A nanobody against a cupin domain from Blastopirellula marina

The surface this nanobody covers is a patch of strands and neighbouring loops, together with the C-terminal tail, on a cupin type-1 domain-containing protein from Blastopirellula marina. All structures and outcomes here come from computer prediction, and none from an experiment.

Target sequence: MDIVNLNDAPPFTTKDGSEIRELLAHRNSCIEKQSLAEARLPPGTSTTAHYHPKTEEIYYITHGQGRMQIGDELKDVVVGDSIAIPPGQVHQITNTGSETLRLLCCCAPAYEHDDTILVEPEEG

Starting nanobody: QVQLQESGGGLVQAGGSLRLSCAASGNISVSNNMGWYRQAPGKEREFVAAIFGDGATSYADSVKGRFTISRDNAKNTVYLQMNSLKPEDTAVYYCASLFYGYWGQGTQVTVSS

Predicted starting complex, target first:
Amino acid sequence: MDIVNLNDAPPFTTKDGSEIRELLAHRNSCIEKQSLAEARLPPGTSTTAHYHPKTEEIYYITHGQGRMQIGDELKDVVVGDSIAIPPGQVHQITNTGSETLRLLCCCAPAYEHDDTILVEPEEG
Amino acid sequence: QVQLQESGGGLVQAGGSLRLSCAASGNISVSNNMGWYRQAPGKEREFVAAIFGDGATSYADSVKGRFTISRDNAKNTVYLQMNSLKPEDTAVYYCASLFYGYWGQGTQVTVSS
């Protein structure tokens, strides 16, 4: 039985700048088609805008509050919100609260580092 | 190369006001998500204010009601109006493009008691 406790998962920083704890993925369990991680953002910090060509994501907000951007749409998000992110959609989340923003990231297909593409400013 | 340039810092007495400016280069638009941050000596950088692409704003609790973030898209410039300044507001203030993850060089604000 593959069980990972959040408090035992080692943190790392991803391309988008968030602190990630990988909970279940193909690298550490029998799960191959999807992945689950927790992302954390200190107050006032933001992920860098990015997209995933292959993967759809669900964010589930467990602590704090934020401002979510998907494409040109911006919305406030709070504890208990679930956020659907289609493949190929540029997205960014900012912690607008005074506590650490924590959220679960569900990915299908499973998260791969090379499936995360950062958005760059246009060359003039 | 620096693409965000802060200005308007300086020495001010407690209770006073300052307006900070952040001029962005032509390939960074201030119409995207922008923010102000600050770092006091020996402390971590902390959030001050953000302005989002739709015009919504967010403020740290310590500055609500005293500071106002705004922007002028025609001048490609973001502002931070700081009123009722306290010695605790003393820090280097940084402008950031949240969307692209770029930061300015910072401007010093010193509030004397």

Residues are numbered sequentially along each chain, without an antibody numbering scheme. In the starting model, the binder's CDR2 lies against target R67, L74, T94 and T96, while its CDR3 meets target S46, A49, Q92 and the tail. Binder N33 in CDR1 hydrogen-bonds to target Q69 and Q92, and framework residues Y37 and F47 cover target G44. Every swap is made in the binder, on the running best, which at first is the starting design.

What happens when CDR3 takes L98Y and Y102F together? Predicted binding is greatly reduced. Binder L98 rests on target S46 and hydrogen-bonds through its backbone to target Q92, while binder Y102 lies against target P121. The variant cannot be placed reliably on the target, so neither swap can be singled out.

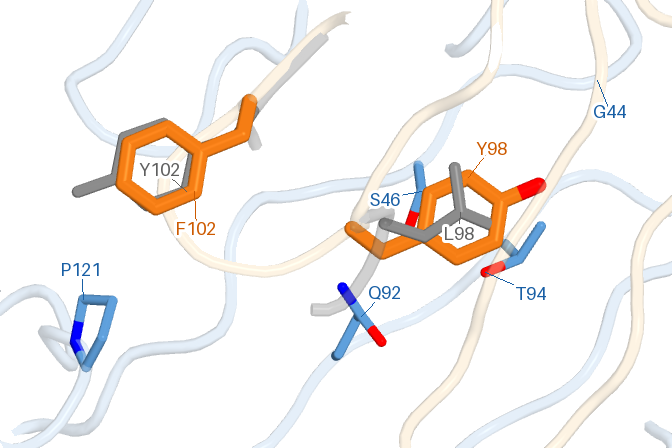
L98Y and Y102F overlaid on the earlier pose near target S46, Q92 and P121, with old side chains gray, new ones orange and target residues blue. Throughout, dashed lines are the polar contacts of just the one model drawn; the text counts only contacts that most of the models share.

How does G53R in CDR2 fare alongside L98Q? Predicted binding is essentially unchanged, and neither swap is kept. Binder G53 only grazes target L74, whereas arginine forms a salt bridge with target D72. Glutamine keeps the backbone bond to target Q92 and trades packing on target S46 for a hydrogen bond to the backbone of target G44. The new polar contacts may only just repay the cost of shedding water.

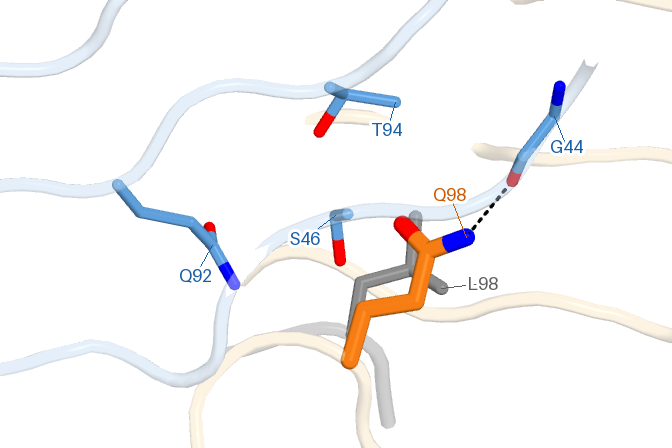
L98Q beside target G44, S46, Q92 and T94.

What does F99S do in CDR3? The variant is predicted to bind far more weakly. Binder F99 pairs backbone to backbone with target A49 and packs against target A49 and V119. With serine, no dependable pose emerges. Serine could make the same backbone bond, so the missing ring is the likely cause.

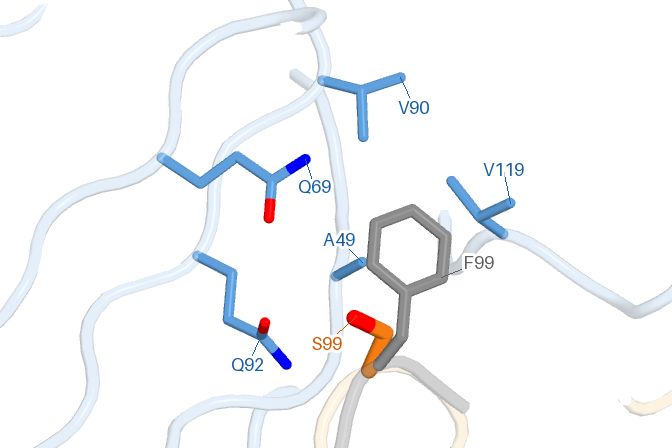
F99S overlaid on the earlier pose, with target A49, V90 and V119.

And if two glycines are replaced, through G53Q and G101V? Predicted binding falls sharply. Binder G53 and G101 only brush target L74 and T48, respectively, and the variant has no trustworthy placement. Since position 53 has accommodated arginine, suspicion falls on the valine in CDR3, though this pair does not isolate it.

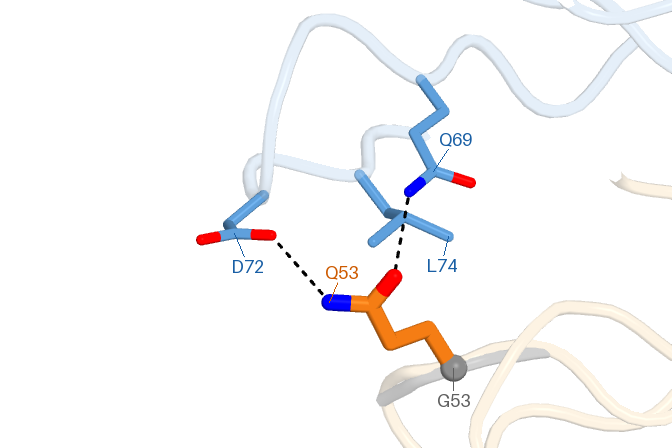
G53Q near target Q69, D72 and L74.

What follows from combining F52R with G101A? Predicted binding is much reduced, and the model settles on no clear pose. In CDR2, binder F52 spreads across target R67, L74, T94 and T96. Arginine would remove that aromatic face and put a positive charge beside target R67, while alanine adds bulk near target T48. Either could contribute.

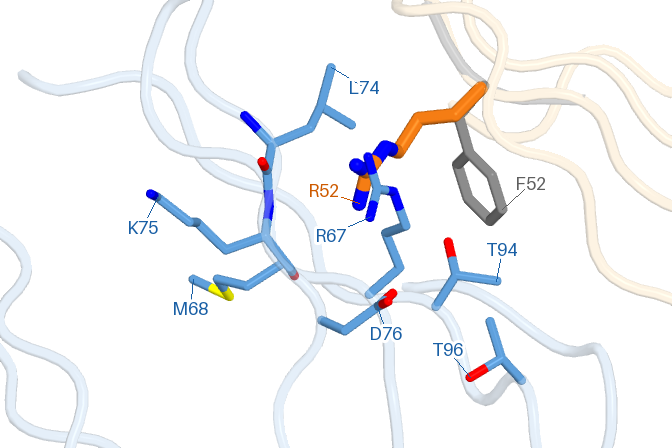
F52R overlaid on the earlier pose, among target R67, L74, T94 and T96.

How does CDR2 respond to A56W? This variant is predicted to bind much more weakly. Binder A56 makes only glancing contact with target R67, and with tryptophan the complex becomes uncertain. The large indole ring may need more room than this spot offers.

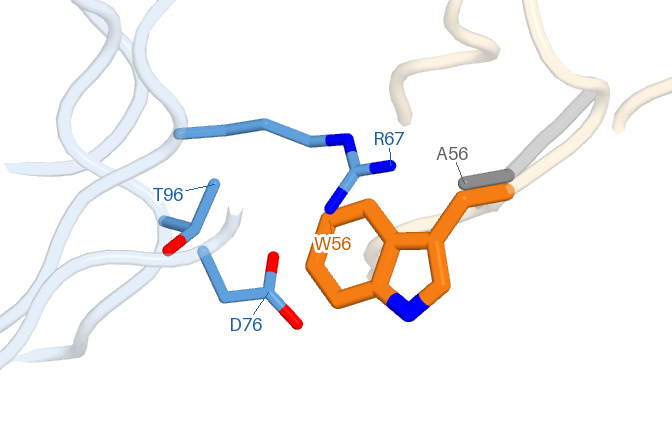
A56W near target R67, D76 and T96.

What is the effect of F99L? A large drop in predicted binding follows. Phenylalanine's contacts with target A49 and V119 give way to an unreliable pose. Leucine is hydrophobic too, which suggests that the site needs the breadth or flatness of a ring as well.

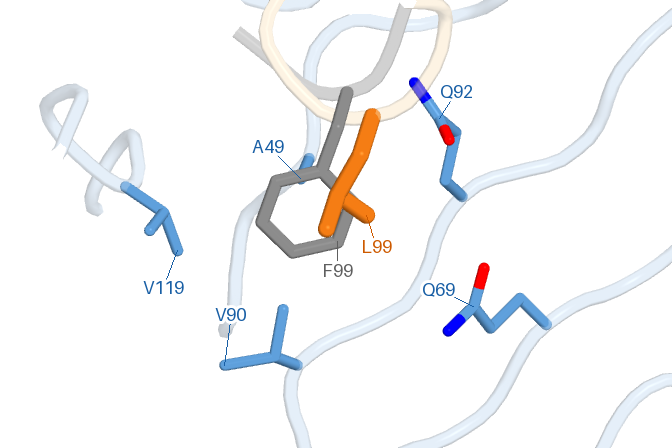
F99L with target A49, Q69, V90, Q92 and V119.

Where does S58N, in CDR2, leave the design? Predicted binding is improved, and this variant becomes the running best. Serine simply rests against target T96. Asparagine keeps that contact and adds a hydrogen bond to the same residue's backbone, plausibly because its amide reaches farther than a hydroxyl. Elsewhere, binder L98 loses its packing on target S46.

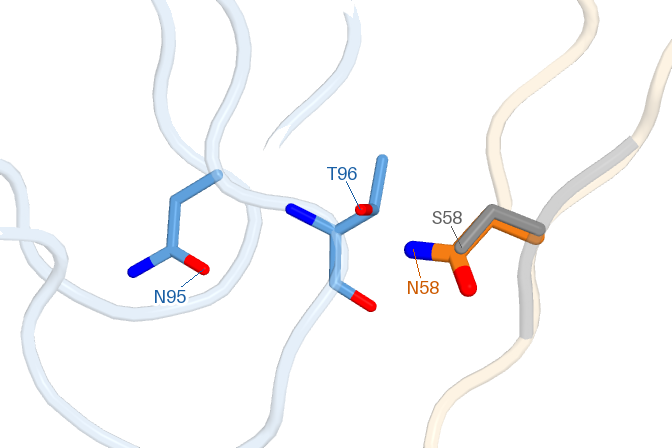
S58N beside target N95 and T96.

What comes of G26D in CDR1 with Y100V in CDR3? Predicted binding is strongly reduced. Binder position 26 has no lasting target contact in either form. Binder Y100 lies along target V119, E120 and P121, whereas valine no longer reaches E120. Poorer coverage of the tail is the likelier explanation, although an indirect effect of the aspartate remains possible.

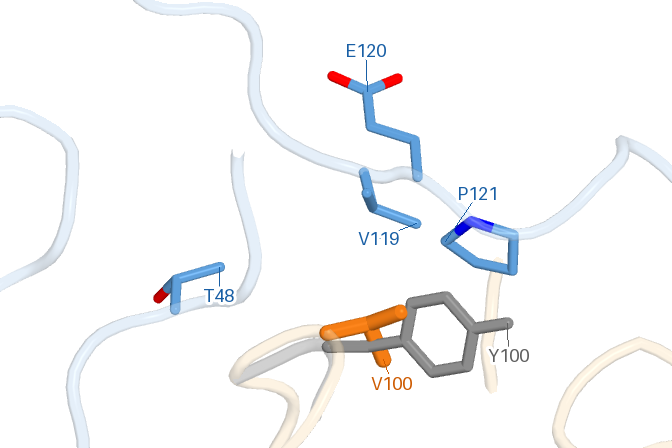
Y100V against target V119, E120 and P121.

How do A56V and F99W perform together? The variant is predicted to bind more tightly, and both swaps join S58N in the running best. Valine packs against target R67, which alanine hardly reaches. Tryptophan retains the backbone bond and packing with target A49 and extends onto target Q69, V90 and Q92. Both seem to fill available space, so the credit cannot be divided.

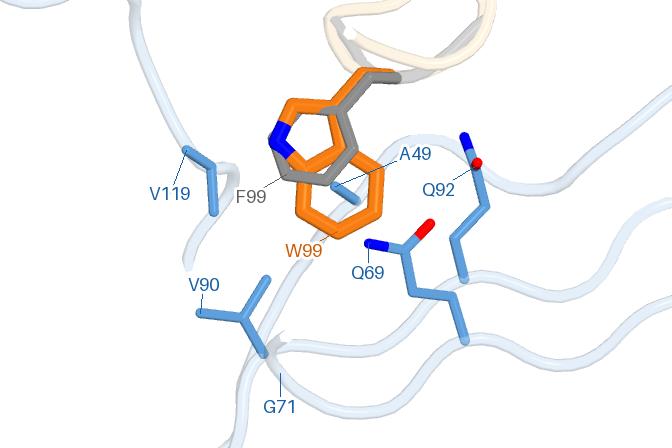
F99W among target A49, Q69, V90 and Q92.

What does I28G change in CDR1? Predicted binding stays about the same, and the running best keeps its isoleucine. A faint contact with target P121 disappears, while binder V2 comes to lie against that proline. The lost contact may be unimportant, or the new one may compensate.

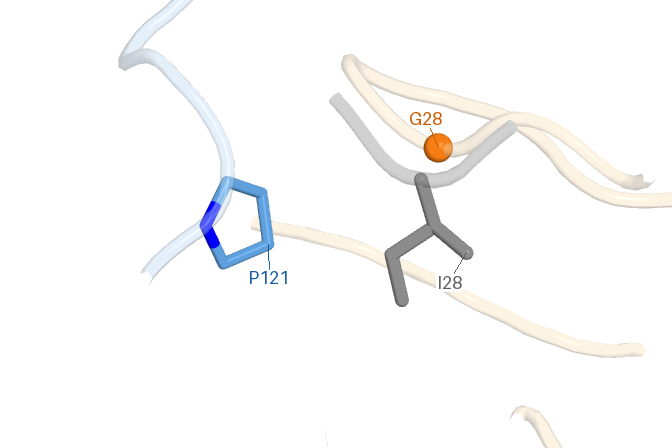
I28G near target P121.

What if L98G is paired with W99F? Predicted binding is greatly reduced. The nanobody adopts a different pose, in which these positions give up their contacts around target A49 and Q92. Binder G98 now skims target P10, F12 and E22, and binder F99 lies on target E22, A25, R27 and N28, with a backbone bond to N28. Phenylalanine supports the original pose in the starting design, so glycine may be loosening CDR3, but it is not tested alone.

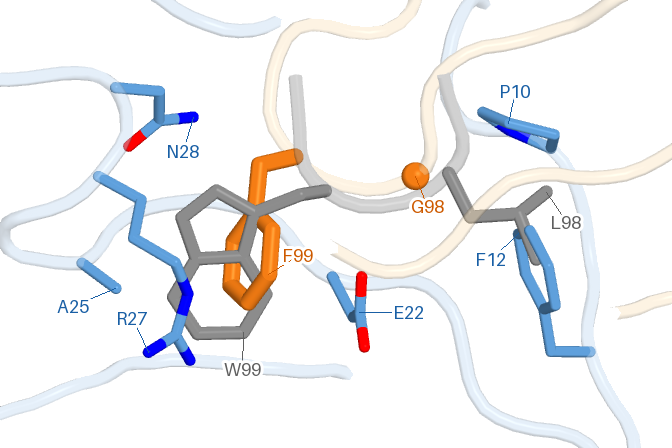
W99F and L98G, with the old binder overlaid on the new pose near target F12, E22, R27 and N28.

What does F52S do by itself? The variant is predicted to bind far more weakly and has no convincing placement. Serine is presumably too small and polar to replace a ring that spans target R67, L74, T94 and T96. This time the loss can be assigned to binder position 52.

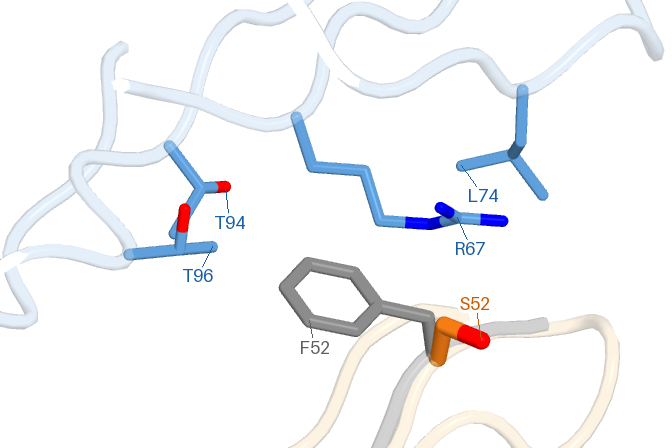
F52S overlaid on the earlier pose, with target R67, L74, T94 and T96.

How does L98Y fare with G101Q? Predicted binding drops steeply. Tyrosine keeps the backbone bond to target Q92, packs against target G44, S46 and T94, and hydrogen-bonds to the G44 backbone. Where glycine hardly meets target T48, glutamine packs on it and hydrogen-bonds to target S46 and T47. These added contacts do not explain the result, and they show that a busier interface need not be favored.

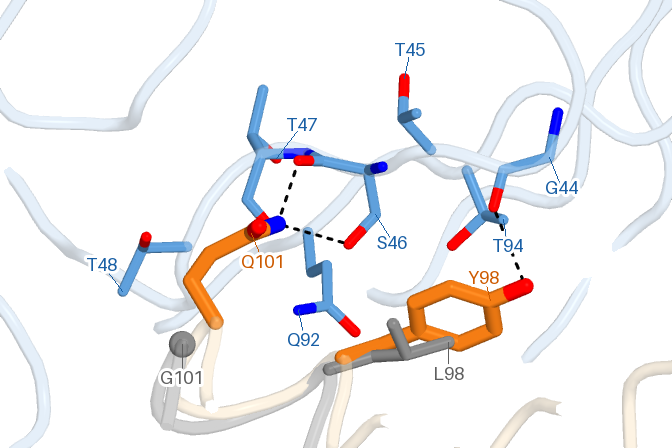
L98Y and G101Q along target G44, S46, T47, T48 and T94.

What results from L98R with Y102L? Predicted binding is improved, and both swaps enter the running best. Arginine keeps just the backbone bond to target Q92, and leucine gives up tyrosine's contact with target P121. Elsewhere, binder N33 gains hydrogen bonds to target S46 and T94 and loses the one to target Q69, while binder Y37 stops packing on target G44. The benefit may come from this resettling of the interface, and it cannot be assigned to either swap.

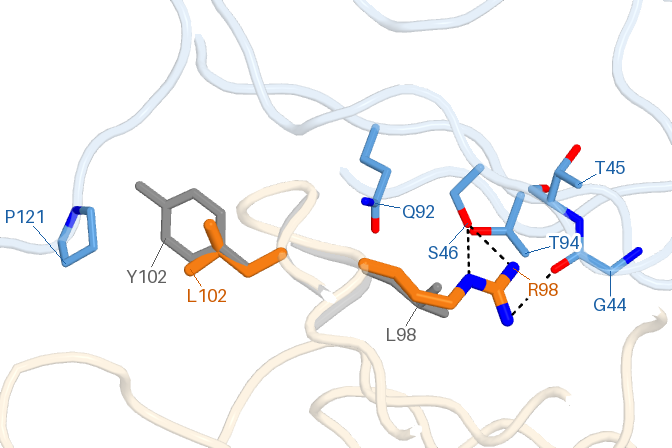
L98R and Y102L with target S46, Q92, T94 and P121.

What about R98Y together with W99N? The variant is predicted to bind much more weakly, with no reliable pose. Asparagine probably cannot replace tryptophan's broad contact with target A49, Q69, V90 and Q92. The tyrosine may also contribute, since every variant carrying it at binder position 98 fares badly, though always alongside another swap.

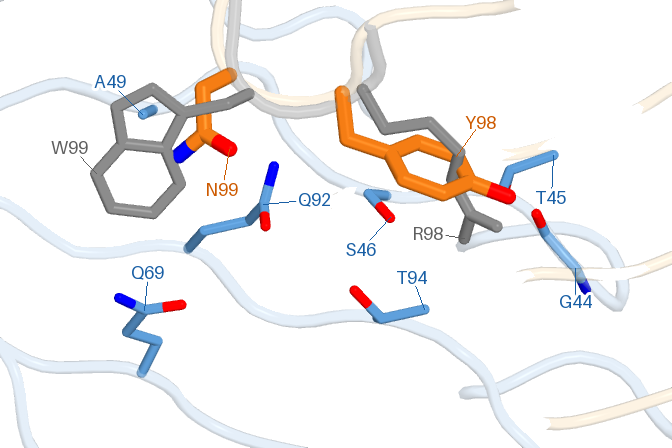
R98Y and W99N overlaid on the earlier pose near target S46, A49, Q69 and Q92.

How does the design respond to G101T alone? Predicted binding is greatly reduced. Glycine's light touch on target T48 gives way to an uncertain complex. Together with the alanine, valine and glutamine variants, this suggests that CDR3 needs a backbone shape or close fit here that glycine best allows.

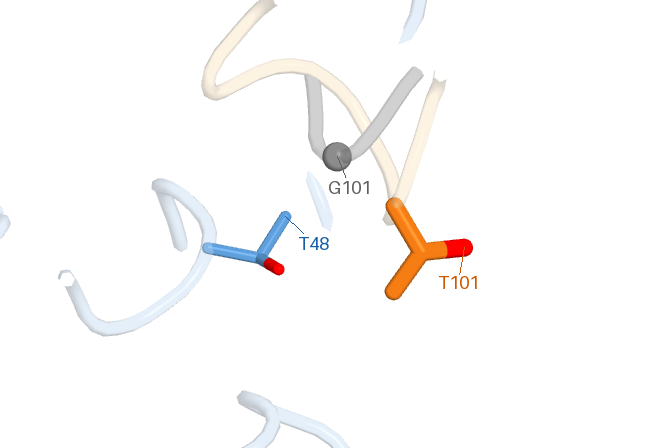
G101T overlaid on the earlier pose beside target T48.

The best design overall carries A56V, S58N, L98R, F99W and Y102L. It is predicted to bind far more tightly than the starting nanobody, and its interface is modelled with confidence.

Final nanobody: QVQLQESGGGLVQAGGSLRLSCAASGNISVSNNMGWYRQAPGKEREFVAAIFGDGVTNYADSVKGRFTISRDNAKNTVYLQMNSLKPEDTAVYYCASRWYGLWGQGTQVTVSS

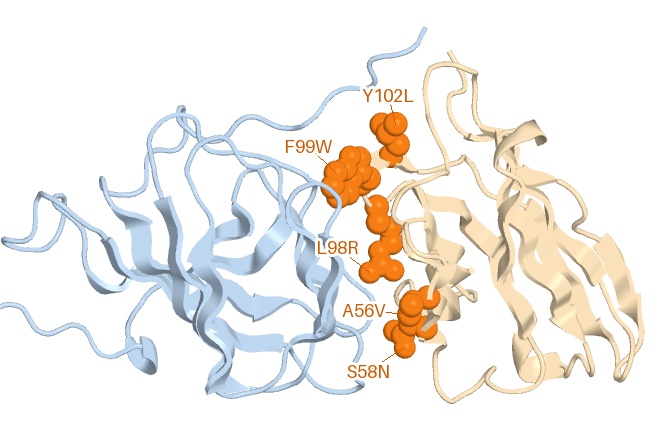
The whole final complex, with the target pale blue, the binder pale orange and the side chains that differ from the start as orange spheres.

For this target, the predictions favor a binder built around aromatic side chains. Binder F52 covers the patch around target R67, L74 and T94. Binder W99 pairs with the backbone of target A49 and reaches target Q69, V90 and Q92. Binder Y100 follows the target's tail, although the evidence for its importance comes from a paired swap.

Around these, the favored design keeps polar partners: binder N33 bonds to target S46, Q92 and T94, binder D54 forms a salt bridge with target R67, and binder Y37 bonds to the backbone of target G44, which binder F47 covers. The predictions also favor asparagine at binder position 58, against target T96. Valine at binder position 56, arginine at 98 and leucine at 102 are each supported only as part of a pair.

The predictions argue against small or non-aromatic side chains at binder positions 52 and 99, tryptophan at 56, and replacing the glycine at 101. With less certainty, they also discourage tyrosine or glycine at 98.